# Side-chain substitutions in a minibinder directed at Mediator subunit 31

Target, Mediator of RNA polymerase II transcription subunit 31 from Mucorales: MTTNGDQEKNRFQIELEFIQCLSNPWYLNNLAQQQYFKDPEFINYLEYLTYWKDPEYAKFVMYPHALYFLDLLQYPQFRDYISTSENTQEVHRMQYYHWMYLRNPPRPSEDPAAAPASAQQEQQPSATSSSSAPTS

Starting binder, 83 residues: SNKEKAEEVEELYIENGIPDETAYSFYFKIYIIFRMGADNAEEMIEDIIEDMEEYYEDLDEDEEEEKEFLKKFINFIRELLKR

The predicted pose of the binder on its target:
Amino acid sequence: MTTNGDQEKNRFQIELEFIQCLSNPWYLNNLAQQQYFKDPEFINYLEYLTYWKDPEYAKFVMYPHALYFLDLLQYPQFRDYISTSENTQEVHRMQYYHWMYLRNPPRPSEDPAAAPASAQQEQQPSATSSSSAPTS
Amino acid sequence: SNKEKAEEVEELYIENGIPDETAYSFYFKIYIIFRMGADNAEEMIEDIIEDMEEYYEDLDEDEEEEKEFLKKFINFIRELLKR
């Protein structure tokens, strides 16, 4: 027989797993395509999940974009926006630039001649989903 | 237009960089709100400015790069909203 503490642990893990999925813009596009955003109970659930923005819960969220998208999903305009592949690709491009910047930051403490200002990372694949899958 | 404002926000990011993940979160949301072109974009962005001001007050005195970026960014976004 499950105790209240066991039910809270299961709910915590289910909610966290779902929130982590929200970090993928193509998952959001799929939710829109399957008409989940037309279900008022689903919208109420998204609002309920905003308590994960509190620091005691946010510290467990591995993909920070999950919480940014959760905020945006509170707006019907974003739910409509993410319903097309073109808009989803734009959101994914923005997420990819952030990931690329963090991967190859400039090194200002080195010798002045060691890091020419403009030679870094000229090729940027815009269509890959490299930020969406790596750790879940 | 809001699309032009989104492009100006992206240019600021490219030219200046963003010092941390929390600052990036503000940039990311503001960019998307401008791209959506919602009639109430100014109200949405004012809410995010309030969050930025709270974050600014929480930064330590040693976090000058983050503070400098936030002051610059808040002023820039406010000027965009006037247009």

The site was a largely helical surface of the target, running from His65, Tyr68 and Leu72 to Phe78 and Tyr81 on one side and to Met94 and His98 on the other, with the acidic Asp71 and Glu90 alongside. The binder faced it mainly through its second helix. All structures and effects described here came from computation, and none was measured experimentally. Substitutions refer to the binder, and each variant was compared with its parent, the best design up to that point.

## G17F/E21A

Carrying G17F/E21A, the binder was predicted to engage the target about as strongly as the parent. Phe17, in a binder loop, reached the target's Tyr101, Leu102 and Pro105, where glycine had made no stable contact. In the second helix, Ala21 only grazed target Tyr68, giving up the glutamate's hydrogen bonds to His98 and, through the backbone, to Tyr68. Gain and loss may have cancelled, and neither substitution was kept.

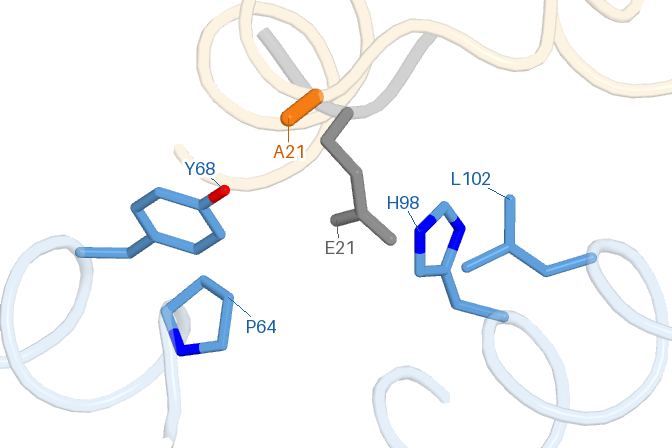
The E21A site with target Pro64, Tyr68, His98 and Leu102, showing the old side chain in gray, the new one in orange and target residues in blue. Each close-up shows one of several predicted models, with close polar atoms joined by dashes; the text counts only contacts that most of the models share.

## K29T/I33Y

The predicted effect of K29T/I33Y on binding was a large reduction. Both second-helix positions still touched target Leu72, but Thr29 lacked the lysine's salt bridge to Asp71 and its packing against Tyr68. The binder's Phe28 also exchanged target Tyr68 for Val91. Losing the charge pair was a plausible cause, although the bulkier Tyr33 may have contributed.

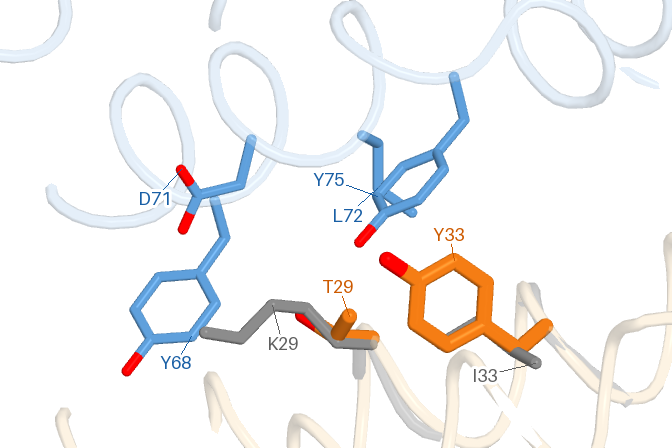
K29T/I33Y beside target Tyr68, Asp71, Leu72 and Tyr75.

## S25V

With S25V, predicted binding went down. Serine and valine both lay against target Tyr68, so the contacts alone did not explain the decline. Valine is larger and branches close to the backbone, which may have crowded the second helix against the aromatic ring.

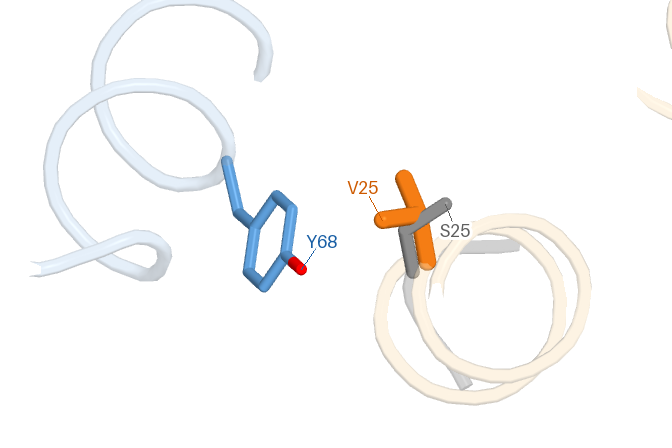
S25V next to target Tyr68.

## Y24Q/R35K

Y24Q/R35K likely weakened binding. The binder's Tyr24 had hydrogen-bonded to target His65 and packed against His65, Tyr68 and His98, whereas Gln24 touched only Leu102. Farther along the helix, Lys35 preserved the arginine's contact with target Glu90, formed a salt bridge to it and reached Met94. Removal of the aromatic ring was the more probable cause, though it was not tested alone.

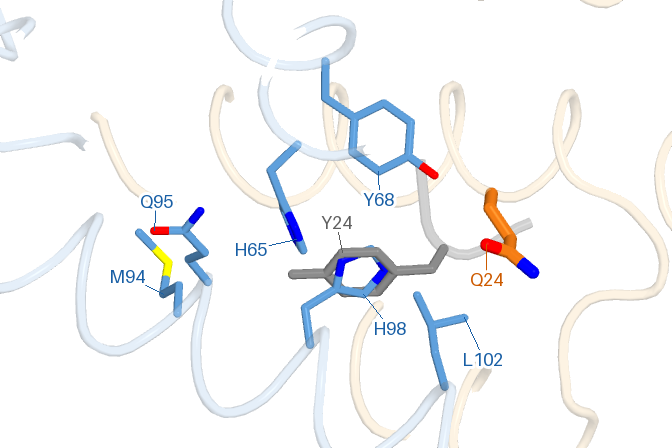
Y24Q among target His65, Tyr68, Met94, Gln95, His98 and Leu102.

## I18E

Carrying I18E, the binder formed a stronger predicted interaction than the parent. Neither isoleucine nor glutamate at this loop position made lasting contact with the target. New contacts appeared elsewhere, as the binder's Glu10 and Tyr27 hydrogen-bonded to target His98 and its Glu21 packed against Pro64. The benefit therefore seemed indirect, perhaps through a change in how the loop and adjoining helices settled. This variant became the parent.

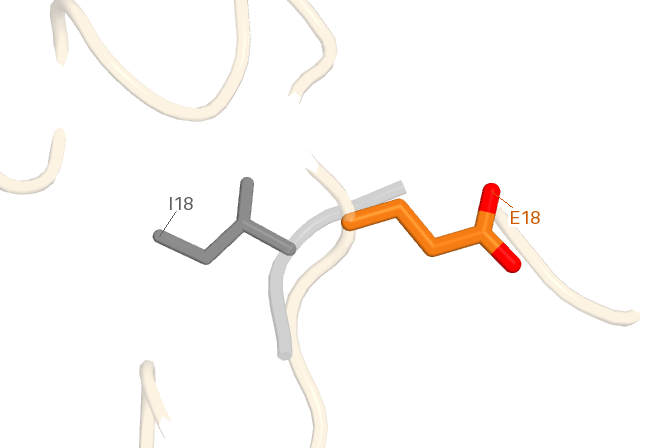
I18E, with the old binder laid onto the new pose and no target residue near enough to be drawn.

## Y27A on the I18E parent

The computed effect of Y27A was a reduction in binding. From the second helix, Tyr27 had hydrogen-bonded to target His98 and rested against both His98 and Leu102. Alanine retained none of these contacts, suggesting that the tyrosine's reach and its combination of ring and hydroxyl suited this partly polar patch.

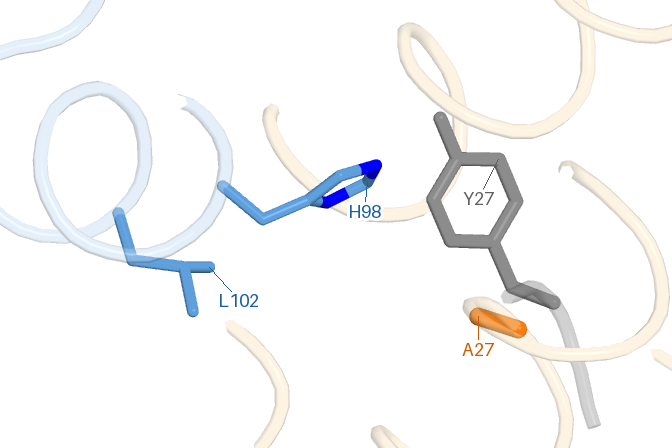
Y27A opposite target His98 and Leu102.

## P19S

With P19S, predicted binding stayed about level. The loop proline had only brushed target Leu102 and Arg103, and serine made no persistent contact. Such a marginal interaction apparently mattered little, and the parent was retained.

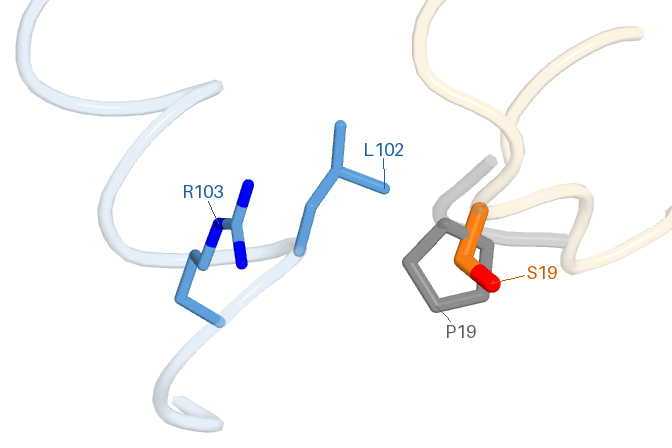
P19S near target Leu102 and Arg103.

## E21D/K29Y

E21D/K29Y likely made binding much worse. Asp21 exchanged packing on target Pro64 for a salt bridge to Arg103. Tyr29 lay against target Tyr68, Asp71 and Leu72, but offered Asp71 a neutral hydrogen bond in place of the lysine's salt bridge. The binder's Ile33 lost target Leu72, while its Tyr31 gained a hydrogen bond to Glu90. As with K29T/I33Y, a steep decline accompanied removal of Lys29, pointing to its charge without isolating it.

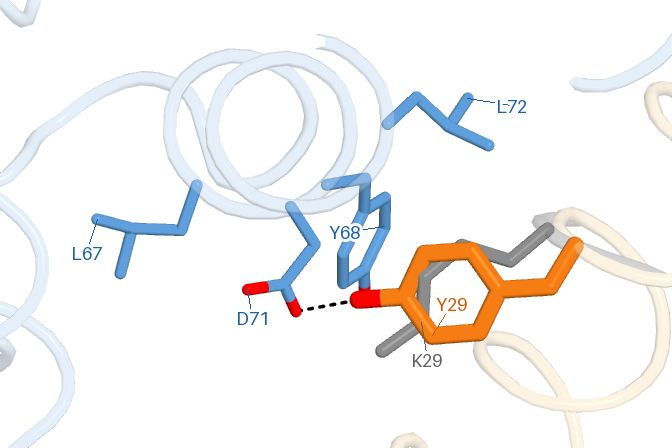
K29Y with target Leu67, Tyr68, Asp71 and Leu72.

## F28I/R35E

Carrying F28I/R35E, the binder was predicted to interact far more weakly than the parent. Phe28, central in the second helix, had fitted against target His65, Tyr68, Phe69 and Gln95; isoleucine reached only Tyr68 and Met94. Glu35 replaced a salt bridge to target Glu90 with neighbouring negative charges. The binder's Glu10 also lost target His98 and its Tyr24 lost Leu102, although Glu21 gained a backbone hydrogen bond to Tyr68. Poorer packing and repulsion could both have contributed.

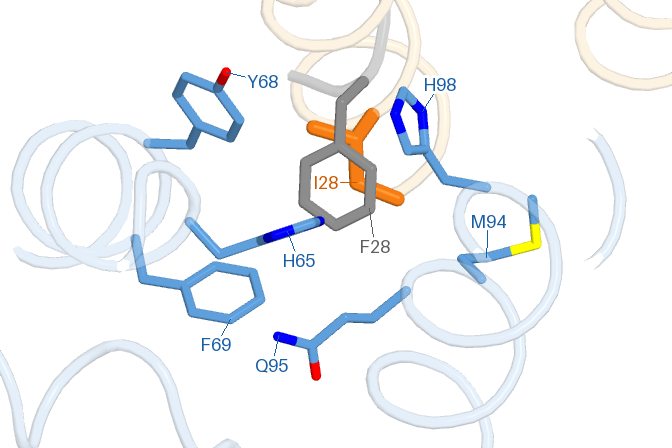
F28I surrounded by target His65, Tyr68, Phe69, Met94, Gln95 and His98.

## R35E/M36F

The modelled effect of R35E/M36F was a large reduction in binding. Near the end of the second helix, Phe36 preserved the methionine's contacts with target Phe78 and Tyr81 and added Gln77. Glu35 made no stable contact, forfeiting the salt bridge to target Glu90. The recurrence of R35E in a sharply weakened variant implicated the charge reversal, although a rigid ring at position 36 might also have fitted poorly.

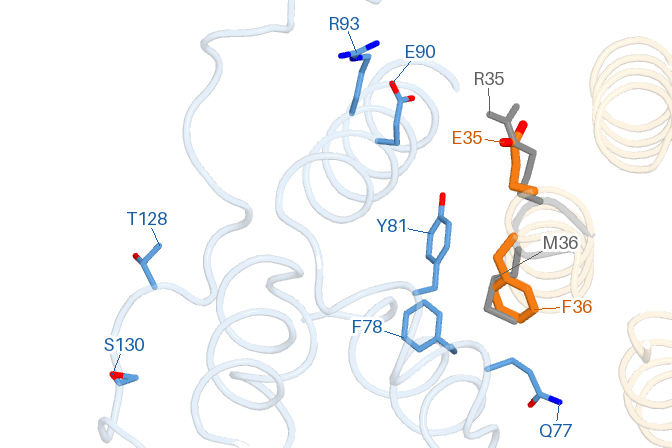
R35E/M36F with target residues including Gln77, Phe78, Tyr81, Glu90 and Arg93.

## P19F/Y31R

With P19F/Y31R, computed binding fell. Phe19 found no steady partner from its loop. In the second helix, Arg31 kept the tyrosine's contact with target Met94 but lost that with His98. The binder's Tyr13 came to pack on His98, while its Glu10 no longer hydrogen-bonded there. Since position 19 had tolerated serine, the loss of Tyr31 seemed the likelier explanation.

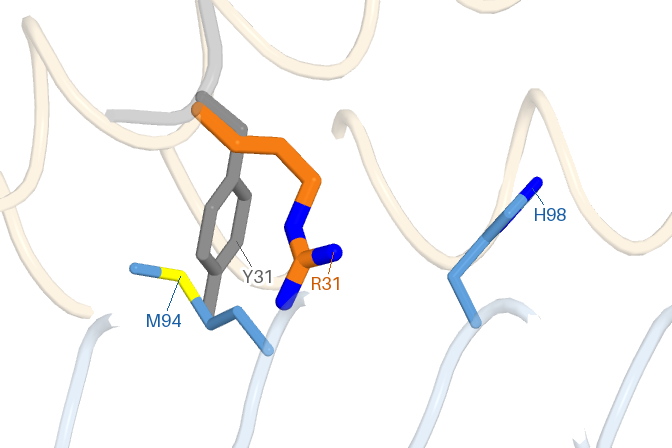
Y31R beside target Met94 and His98.

## Y31K

Y31K likely weakened binding. Like arginine, lysine still reached target Met94 but not His98. This single substitution showed that replacing Tyr31 was sufficient to lower the prediction, presumably because a flexible, charged chain could not cover both target residues as the broad ring had.

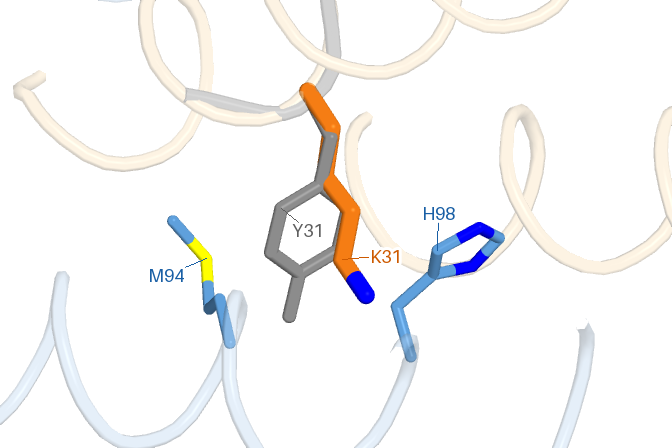
Y31K beside target Met94 and His98.

## R35S/M36K

Carrying R35S/M36K, the binder had a far weaker predicted interaction than the parent. The complex could not be modelled with confidence, so no new contacts could be assigned. Serine lacked the charge with which Arg35 had paired with target Glu90, and lysine introduced a charge where Met36 had met the rings of target Phe78 and Tyr81. Either might have unsettled this end of the interface.

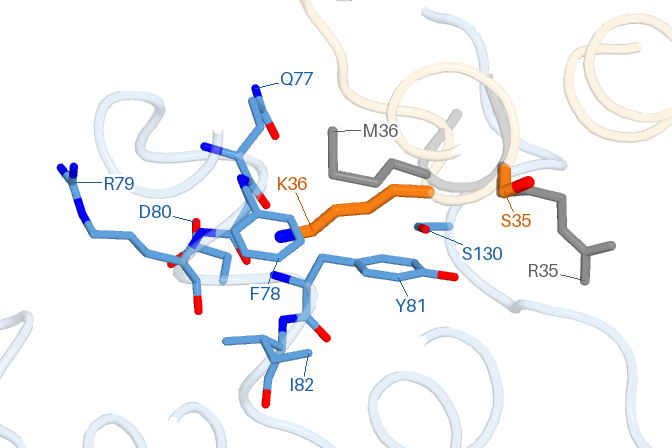
R35S/M36K laid onto the parent's pose, with target residues including Gln77, Phe78 and Tyr81.

## E10I/I14G

The predicted effect of E10I/I14G, both in the first helix, was a reduction in binding. Glu10 had hydrogen-bonded to target His98, and Ile14 had packed against Tyr101 and Leu102; neither replacement held a contact. Glycine also tends to destabilize helices. The first helix thus appeared to support the interface, although the two losses could not be separated.

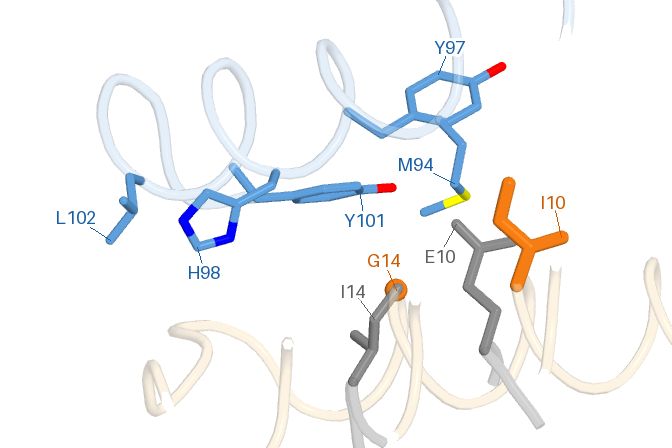
E10I/I14G facing target Met94, Tyr97, His98, Tyr101 and Leu102.

## E21D/S25G

With E21D/S25G, predicted binding rose. Asp21 kept the glutamate's packing on target Pro64 and added a salt bridge to Arg103 and a backbone hydrogen bond to Tyr68. A helical turn away, Gly25 made only glancing contact with Tyr68, against which serine had packed. The shorter side chains may have let the helix sit closer, but neither could be credited alone. Both were carried forward with I18E as the new parent.

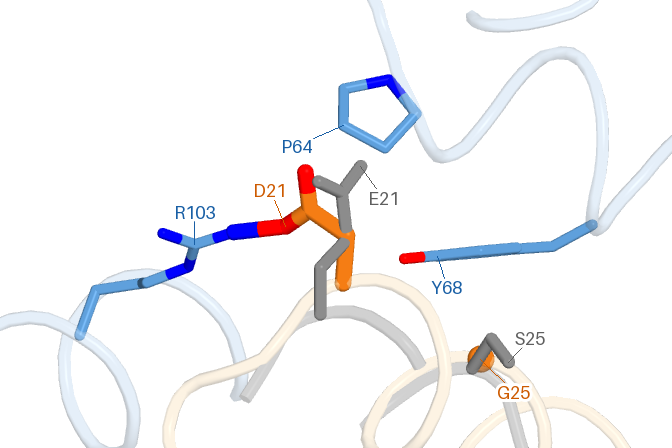
E21D/S25G with target Pro64, Tyr68 and Arg103.

## Y27A on the I18E/E21D/S25G parent

Y27A likely weakened binding in this parent as well. Alanine again removed the hydrogen bond to target His98 and the packing against His98 and Leu102, and the binder's Asp21 lost contact with Pro64. The changes at positions 21 and 25 had apparently not made the tyrosine dispensable.

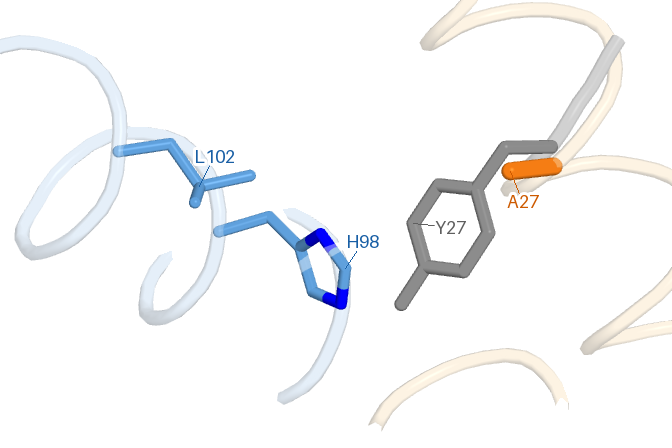
Y27A in the newer parent, opposite target His98 and Leu102.

## G25N

Carrying G25N, the binder formed a much weaker predicted interaction than the parent. Asparagine packed against target Tyr68, which glycine had only skimmed, while the binder's Lys29 lost its own contact with that ring. Together with S25V, this suggested that position 25 had little room, and that added bulk disturbed the neighbouring fit.

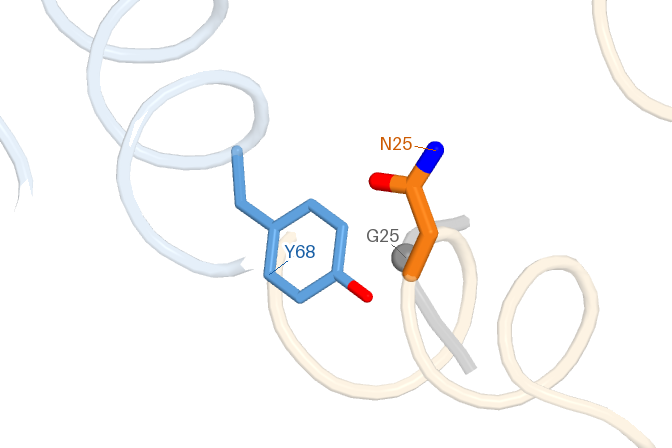
G25N next to target Tyr68.

## Y27A/I32T

The computed effect of Y27A/I32T was a reduction in binding. Ala27 touched target Trp99 instead of His98 and Leu102, while Thr32 kept the isoleucine's contacts with Leu72 and Phe78 and added Met94. Elsewhere, the binder's Glu10 packed on target His98 and its Tyr24 on Trp99, but Asp21 lost Pro64. Because Y27A alone had caused a comparable decline, the effect of a polar threonine in this hydrophobic patch remained unresolved.

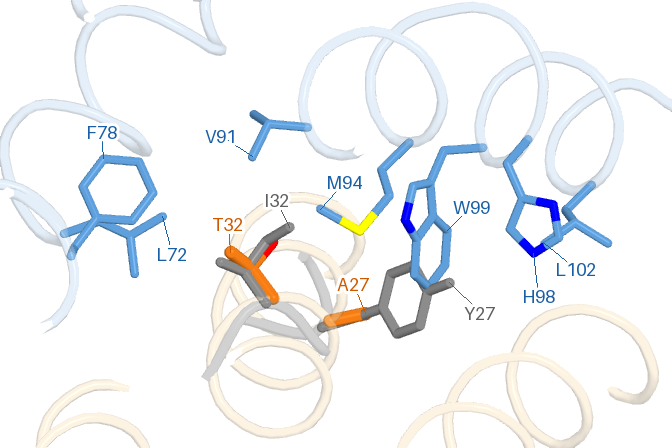
Y27A/I32T with target residues including Leu72, Phe78, Met94, His98, Trp99 and Leu102.

## The final design and the preferences of the site

The best design overall was I18E/E21D/S25G, which had a confidently modelled interface and was predicted to bind better than the starting binder.

Final sequence: SNKEKAEEVEELYIENGEPDDTAYGFYFKIYIIFRMGADNAEEMIEDIIEDMEEYYEDLDEDEEEEKEFLKKFINFIRELLKR

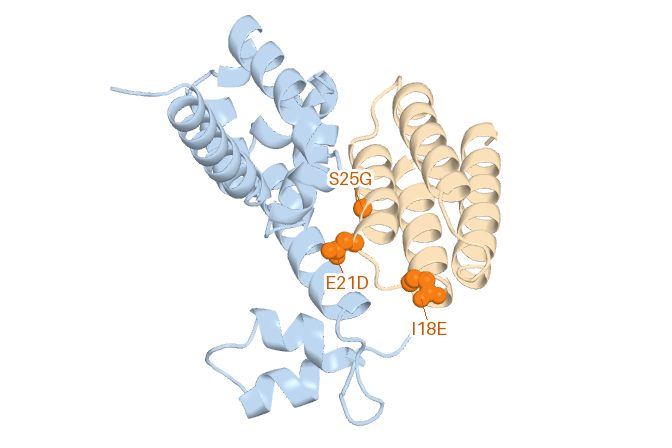
The final complex, with the target in pale blue, the binder in pale orange and the side chains that differ from the start as orange spheres.

The predictions favored an aromatic face on the binder's second helix. Tyr27 and Tyr31, covering target His98 with Leu102 and Met94 respectively, had the firmest support, since replacing either alone was unfavorable. Tyr24 and Phe28, around target His65 and Tyr68, also appeared important, though they were changed only in pairs. Hydrophobic residues extended the interface, with binder Ile32, Ile33 and Met36 over target Leu72, Phe78 and Tyr81, and Tyr13 and Ile14 against Leu102 and Tyr101.

Around this core, the predictions favored complementary charges, again on evidence from paired substitutions: binder Lys29 opposite target Asp71, Arg35 opposite Glu90 and Asp21 opposite Arg103. Position 25 was best kept very small beside target Tyr68, and glutamate was preferred to isoleucine at loop position 18 despite making no direct contact. They argued against bulk at position 25, replacing the aromatic residues with small or charged ones, and removing or reversing the positive charges that faced the target's acids.